The target is a cysteine desulfurase from Lactobacillaceae. The site approached by the antibody Fv combines a partly hydrophobic helical surface with a neighbouring, largely polar loop. All structures here are computed, and every statement about binding rests on a prediction for the interface, not on a measurement.

Target sequence: MAFDKQVTIPSDGTYKLSENIKKYTLGDLGFVTNPAGVHVLHRALEPEKALNNAIQLKISINRELTGFKISTVSAGDVVRVDIFKNKNADEIVTLYRFFMDELMTRGVLERVNND

Starting design: VH: QVQLVQSGAEVKKPGASVKVSCKASGYIDRMAYINWVRQAPRQGLEWMGMILPAIGLTRYAQKFKDRVTMTRDTSTSTVYMELSSLRSEDTAVYYCARDTLNVSPSEPDDYWGQGTLVTVSS VL: DIVMTQTPLSLSVTPGQPASISCRSSESLLDIGGPTFFYWYLHKPGQPPQLLIYLVSNRASGVPDRFSGSGSGTDFTLKISRVEAEDVGVYYCMQSEAYPLTFGGGTKVEIK

Backbone model:
Amino acid sequence: MAFDKQVTIPSDGTYKLSENIKKYTLGDLGFVTNPAGVHVLHRALEPEKALNNAIQLKISINRELTGFKISTVSAGDVVRVDIFKNKNADEIVTLYRFFMDELMTRGVLERVNND
Amino acid sequence: QVQLVQSGAEVKKPGASVKVSCKASGYIDRMAYINWVRQAPRQGLEWMGMILPAIGLTRYAQKFKDRVTMTRDTSTSTVYMELSSLRSEDTAVYYCARDTLNVSPSEPDDYWGQGTLVTVSS
Amino acid sequence: DIVMTQTPLSLSVTPGQPASISCRSSESLLDIGGPTFFYWYLHKPGQPPQLLIYLVSNRASGVPDRFSGSGSGTDFTLKISRVEAEDVGVYYCMQSEAYPLTFGGGTKVEIK
Repeated sequence: MAFDKQVTIPSDGTYKLSENIKKYTLGDLGFVTNPAGVHVLHRALEPEKALNNAIQLKISINRELTGFKISTVSAGDVVRVDIFKNKNADEIVTLYRFFMDELMTRGVLERVNND
Repeated sequence: QVQLVQSGAEVKKPGASVKVSCKASGYIDRMAYINWVRQAPRQGLEWMGMILPAIGLTRYAQKFKDRVTMTRDTSTSTVYMELSSLRSEDTAVYYCARDTLNVSPSEPDDYWGQGTLVTVSS
Repeated sequence: DIVMTQTPLSLSVTPGQPASISCRSSESLLDIGGPTFFYWYLHKPGQPPQLLIYLVSNRASGVPDRFSGSGSGTDFTLKISRVEAEDVGVYYCMQSEAYPLTFGGGTKVEIK
């Protein structure tokens, strides 16, 4: 996947990076910077499982803070998972929406509406 | 700066319950978990469970799942750990701590409460 | 549960000499495409545990550069290049890859 200015999540909506995004905010929210300078957030979406055994939300923001990726992936970051069609979707989607809402409230992402 | 301030020491009899509070002063990210860890005399550190205070989500270690309850009061930025059916083996210092996954450049350490001694004696 | 086994159980060190503490996990903590959630703590009497090393090899704030962490998979090491009096305490490894979160049994470090 390539970094993009906007990302559309099927069965959810379209998001863009906030123009006012700041590196301090990324650190405060638990993003970890890899050796290439990419800021990566992992969050387990299954309450009974740690990251290594859970479906997880993964968000990557490039070094320049101009593009990002969002995915919901299986344990070990191997396969994309459609969380809205999972048999445990109620719990998984609840955490997903909580994390996405916090990212918007903290000025990292914005919802893009078709006005 | 963030501080986690715990309630004071308690002495309990076997079979009783104890409820330890952990109040955050300062900002804690809403995505951060609060963990509960204890240390019995001359023993190592033992994880008991955690709570995501923003939505009340909990996970308990299997050893404690039938006796532990973790709750929160968002209006006072406080979490609670209640341990029931106390035994002498539950004598320990109980700590609350912020989730280590949220170590950040502006808060480059996790945060631990000062500890609460719970003594269970007949 | 992932069992974390530390060696040695205790270590008596002449000031200024190096020390090395090992931690072995019962299951691999190797995570493809992500960090390894492995940590070192120092616990001094009368204080809460202090984070020394996060994500295998990163020093926490205020931790001197004489502390270093390394390892992968099942085998992890904390090294202190020159032990000082302030380094006395019990060292614990910890993993947060799987629930329950588990600590090693501890390594007590003393000055001779």

Numbering is sequential along each chain. Antibody residues are marked VH or VL, and unmarked residues belong to the target. Initially, VH gathers around Phe98 and forms salt bridges with Glu102 and Arg106, while VL lies along the loop from Glu48 to Asn52. Each candidate is made from, and compared with, the best design so far, called the parent.

Candidate 1 carries VH D29I, R30K and L57K. In the parent, VH Asp29 pairs with Arg106, VH Arg30 pairs with Glu102 and lies against Phe98, and VH Leu57 contacts Pro47 and Leu95. The predicted effect is negative. No reliable pose emerges, so the cause is uncertain, although removing a salt bridge and placing a charge beside nonpolar residues are both plausible costs.

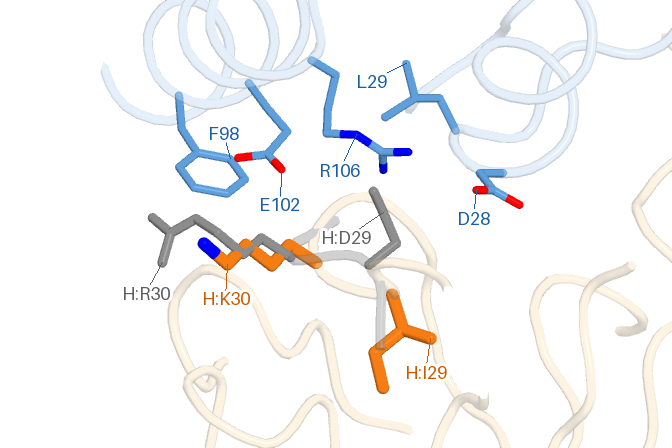
VH R30K and D29I are shown near Asp28, Leu29, Phe98, Glu102 and Arg106, with old side chains in gray, new ones in orange and target residues in blue. Each close-up shows one of several predicted models, with close polar atoms joined by dashes; some don't hold up in repeat predictions, and the text doesn't count them.

Candidate 2 combines VH L101D with VL E97Q and Y99F. VH Leu101 only grazes Gly30, VL Glu97 shares a backbone hydrogen bond with Asn52, and VL Tyr99 rests on Glu48, Lys49 and Ala50. It scores below the parent. The antibody cannot be placed with confidence, and no single mutation can be blamed.

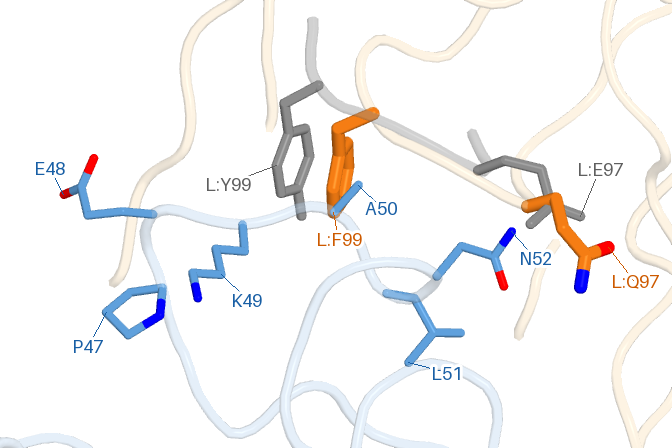
VL Y99F and E97Q are shown beside the target loop from Pro47 to Asn52.

Candidate 3 introduces VH R30Y, L57T and R59W. These replace the partner of Glu102, the leucine against Pro47 and Leu95, and an arginine that hydrogen-bonds to the backbone of Pro47 and Glu48. The predicted effect is negative, with no dependable pose. The aromatic rings probably cannot reproduce the polar interactions of the arginines.

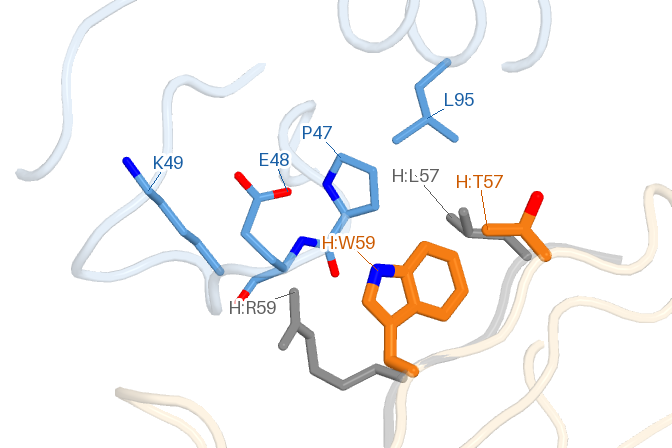
VH R59W and L57T are laid onto the parent's pose near Pro47, Glu48, Lys49 and Leu95.

Candidate 4 has one mutation, VH E107K, at a CDR-H3 position with no steady target contact. It scores above the parent and takes its place. The lysine makes no steady contact either, but elsewhere VL Asp31 now packs against Asn52 and VL Pro35 gains a backbone hydrogen bond to it. The charge reversal may suit the acidic Asp28 or alter the shape of CDR-H3; direct contacts do not explain the result.

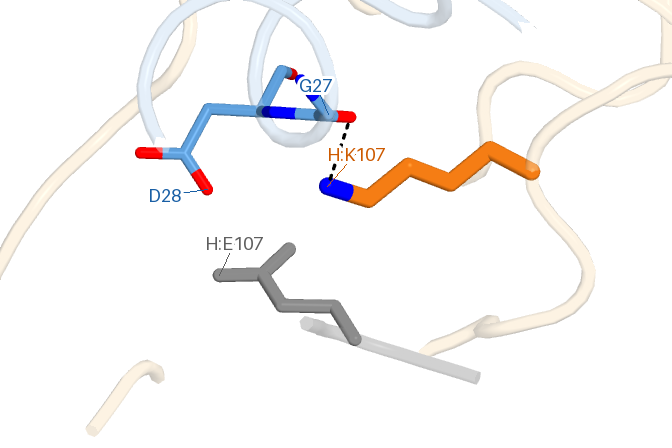
VH E107K is shown with Gly27 and Asp28, the earlier antibody laid onto the candidate's pose.

Candidate 5 joins VH L57I to VL D31K and Y99F. Beforehand, VH Leu57 touches Pro47 and Leu95, VL Asp31 hydrogen-bonds to Asn52, and VL Tyr99 spans Glu48 to Ala50. The predicted effect is positive, and all three mutations are kept. VH Ile57 and VL Phe99 preserve the earlier packing, suggesting that the tyrosine hydroxyl is dispensable. VL Lys31 meets Asn52 without a hydrogen bond, and the backbone bonds from VH Met31 to Arg43 and VL Pro35 to Asn52 disappear, so the contacts offer no clear source for the gain.

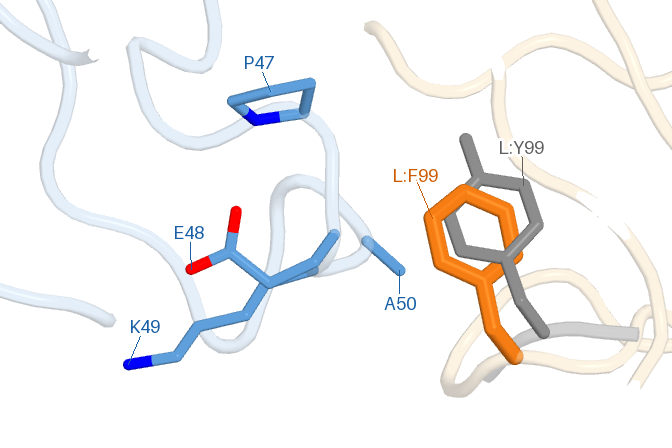
VL Y99F is shown with Pro47, Glu48, Lys49 and Ala50.

Candidate 6, VH A54G, removes a CDR-H2 methyl group that rests on Phe98. It scores about level with the parent, which is retained. Glycine hardly reaches the ring, a loss that appears tolerable in this background.

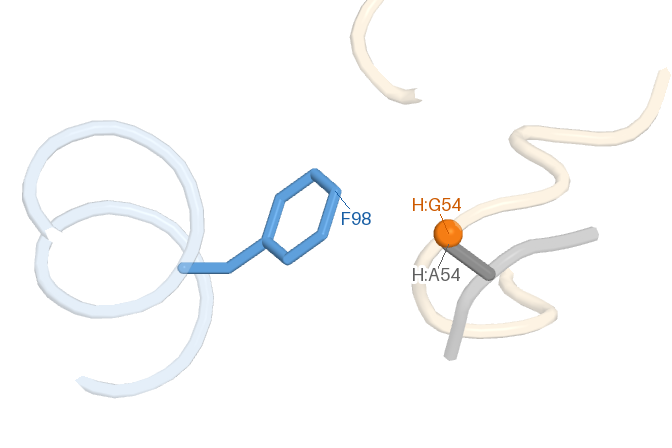
VH A54G is shown next to Phe98.

Candidate 7 is VL E97R in CDR-L3, where the glutamate packs against Asn52, hydrogen-bonds to it and makes a backbone hydrogen bond with Asn53. The predicted effect is negative. Arginine keeps the packing and the backbone bond but loses the hydrogen bond to Asn52. That loss, or the long cationic side chain, may outweigh the restored bond between VH Met31 and Arg43.

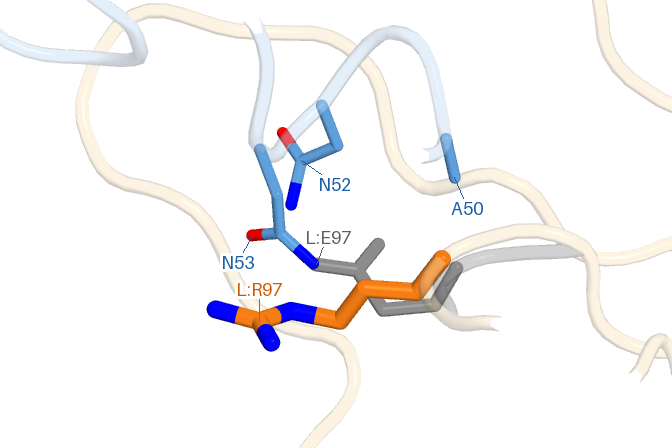
VL E97R is shown with Ala50, Asn52 and Asn53.

Candidate 8, VL F37L, replaces a CDR-L1 ring lying against Leu51 and Asn52. The predicted effect is neutral, and the mutation is not adopted. Leucine reaches the same residues, and the backbone bond from VH Met31 to Arg43 reappears. Aromatic character seems unnecessary here.

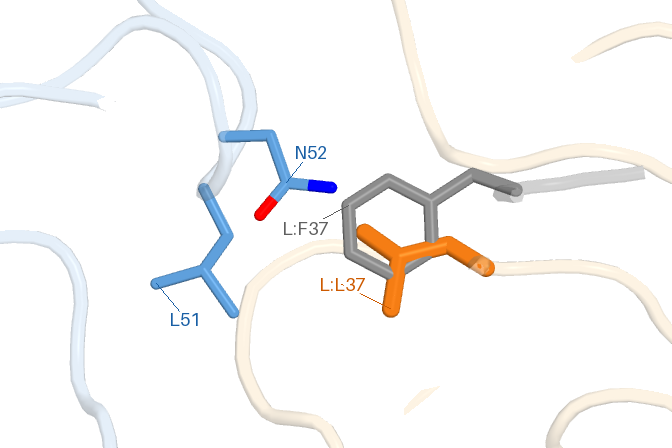
VL F37L is shown beside Leu51 and Asn52.

Candidate 9 carries VH M31F and I55L with VL K31H. VH Met31 sits among Leu29, Arg43, Phe98, Phe99 and Glu102, VH Ile55 touches Phe98, and VL Lys31 touches Asn52. The combination scores below the parent. All three positions keep their partners, VH Phe31 adds Leu103 and a backbone bond to Arg43, and VL His31 and VL Pro35 gain hydrogen bonds with Asn52. However, VH Leu52 leaves Phe98 and VL Glu97 stops packing on Asn52. The rigid ring may displace its neighbours, though its effect is not isolated; added contacts do not guarantee better predicted binding.

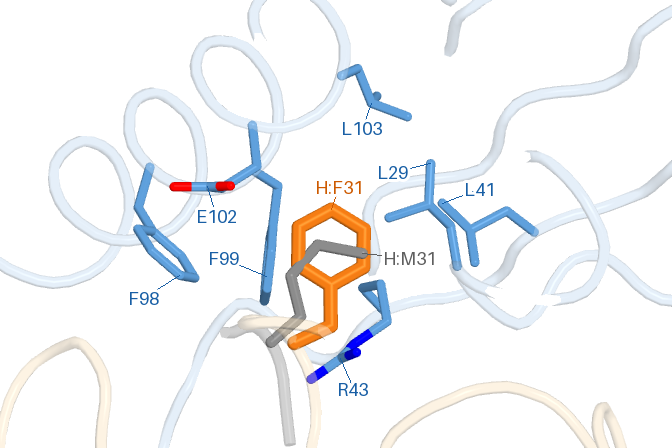
VH M31F is shown among Leu29, Leu41, Arg43, Phe98, Phe99, Glu102 and Leu103.

Candidate 10 makes VH R30Y alone, replacing the arginine that lies against Phe98 and forms a salt bridge with Glu102. The predicted effect is strongly negative, and no trustworthy pose is found. Tyrosine offers packing surface but no positive charge, which suggests that the salt bridge anchors CDR-H1 to the helix.

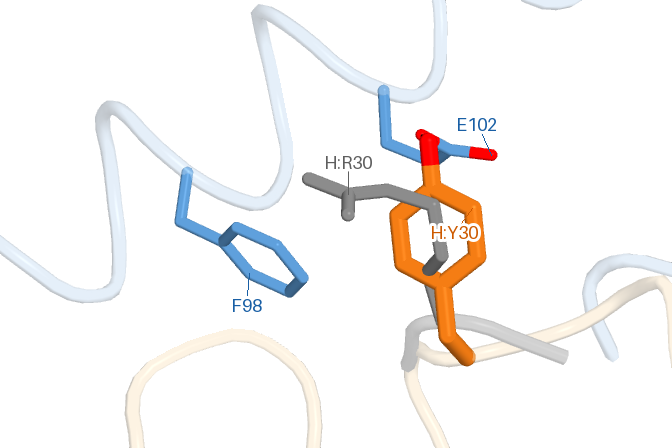
VH R30Y is shown with Phe98 and Glu102.

Candidate 11 combines VH V103Y with VL I32P and E97N. VH Val103 just brushes Leu51, VL Ile32 has no steady contact, and VL Glu97 engages Asn52 and Asn53. This set scores above the parent and is carried forward. VH Tyr103 packs against Arg43, and VH Pro105 gains contact with Val32. VL Asn97 keeps the hydrogen bonds to Asn52 and Asn53, while VL Pro32 stays off the target. An aromatic ring against arginine is often favourable and may contribute, but the credit belongs to the set.

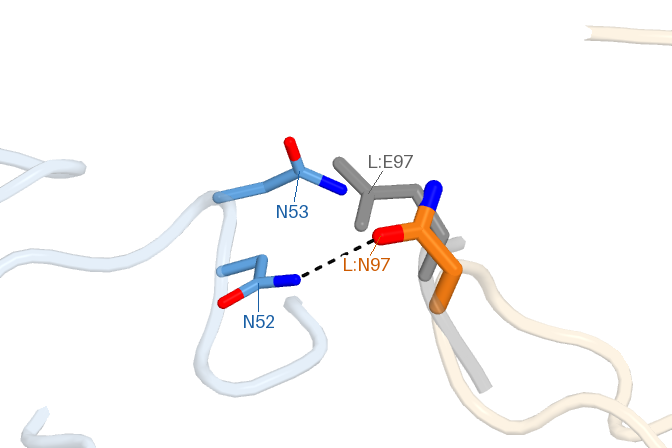
VL E97N is shown with Asn52 and Asn53.

Candidate 12 introduces VH I28T and A54G with VL G33N. Of the original residues, only VH Ala54 has a steady contact, with Phe98. The predicted effect is negative. VL Asn33 packs against Gly76 and hydrogen-bonds to its backbone, but VH Thr28 finds no partner and VH Gly54 only skims Phe98. VH Pro105 also loses Val32, and VH Ser106 loses Gly30. The scattered packing losses may outweigh the new bond.

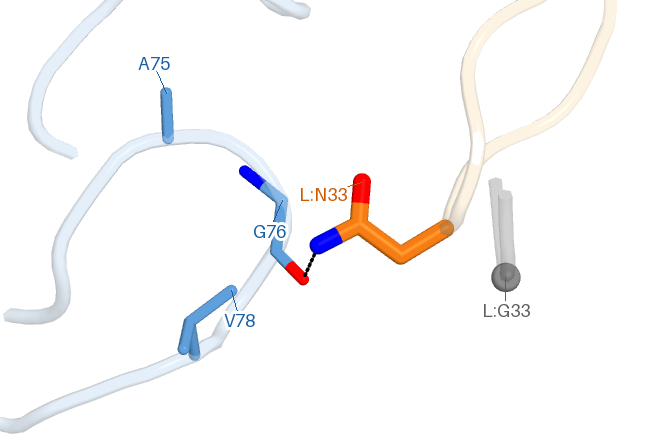
VL G33N is shown near Ala75, Gly76 and Val78.

Candidate 13 applies VH A54G alone to the current parent, again removing the methyl group on Phe98. This time it scores below the parent. The contact fades just as in candidate 6, so the cost seems to depend on the rest of the antibody.

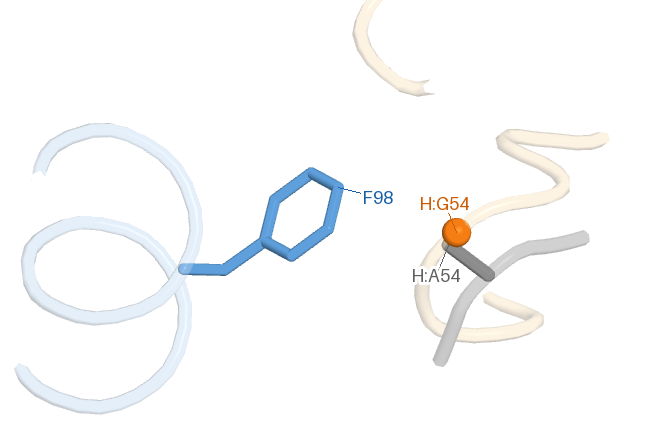
VH A54G is shown with the ring of Phe98.

Candidate 14 carries VH D29F and A54G with VL G33N. In the parent, VH Asp29 now only grazes Asp28, VH Ala54 rests on Phe98, and VL Gly33 has no steady contact. The predicted effect is positive, and the candidate becomes the parent. The new residues do little directly: VH Phe29 has no steady partner, VH Gly54 skims Phe98, and VL Asn33 brushes Gly76 and Val78. The pose shifts, however, bringing VH Ile28 against Asp28, Leu29 and Arg106, while VH Tyr27 releases Arg106 and VH Pro105 leaves Val32. Candidate 12 shares two of these mutations, so the difference between them probably reflects a reseating of CDR-H1 through VH D29F, retention of VH Ile28, or both.

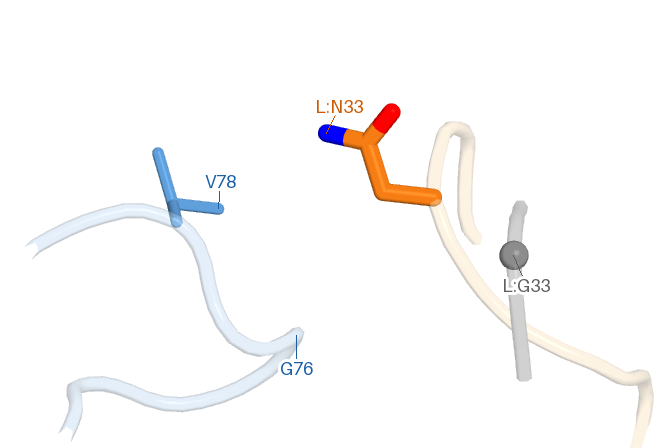
VL G33N is shown with Gly76 and Val78.

Candidate 15 combines VH N102Y with VL K31T and N97H. VH Asn102 lightly touches His42 and Leu51, VL Lys31 packs against Asn52 and hydrogen-bonds to Asn53, and VL Asn97 bonds to both of these asparagines. It scores below the parent. VH Tyr102 gains packing on Leu51, and VL Thr31 and VL His97 still contact Asn52, but neither bonds to Asn53. Losing that attachment is a plausible cause.

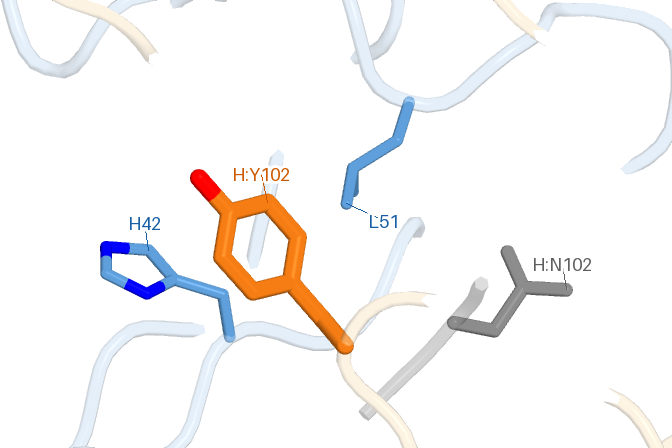
VH N102Y is shown with His42 and Leu51, the parent laid onto the candidate's pose.

The best design is candidate 14, which scores far above the starting design and has a confidently predicted interface. It carries VH D29F, A54G, L57I, V103Y and E107K, and VL D31K, I32P, G33N, E97N and Y99F.

Final design: VH: QVQLVQSGAEVKKPGASVKVSCKASGYIFRMAYINWVRQAPRQGLEWMGMILPGIGITRYAQKFKDRVTMTRDTSTSTVYMELSSLRSEDTAVYYCARDTLNYSPSKPDDYWGQGTLVTVSS VL: DIVMTQTPLSLSVTPGQPASISCRSSESLLKPNGPTFFYWYLHKPGQPPQLLIYLVSNRASGVPDRFSGSGSGTDFTLKISRVEAEDVGVYYCMQSNAFPLTFGGGTKVEIK

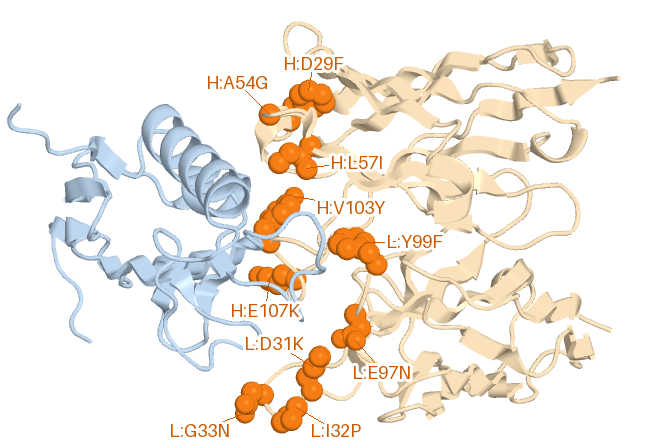
The final complex is shown with the target in pale blue, the antibody in pale orange and side chains that differ from the start as orange spheres.

On the helical surface, the predictions favour a salt bridge surrounded by nonpolar packing. Arginine at VH 30, paired with Glu102, has the clearest support. Around it, the favoured design places a flexible methionine at VH 31 against Leu29 and Phe99, isoleucine at VH 28 against Leu29 and Arg106, and aliphatic side chains at VH 52, 55 and 57 over Phe98 and Leu95. Tyrosine at VH 103 covers Arg43, and lysine is preferred to glutamate at VH 107 despite making no steady contact.

Along the loop, the predictions favour arginine at VH 59 for the Glu48 backbone, an aromatic ring at VL 99 across Glu48 to Ala50, phenylalanine or leucine at VL 37, and residues at VL 31 and 97 that together hydrogen-bond to both Asn52 and Asn53. They disfavour tyrosine at VH 30 and arginine at VL 97, and glycine at VH 54 brings no benefit alone. With less certainty, since the mutations come in groups, they also disfavour a bulky ring at VH 31, polar or charged side chains at VH 57, and changes that give up Asn53.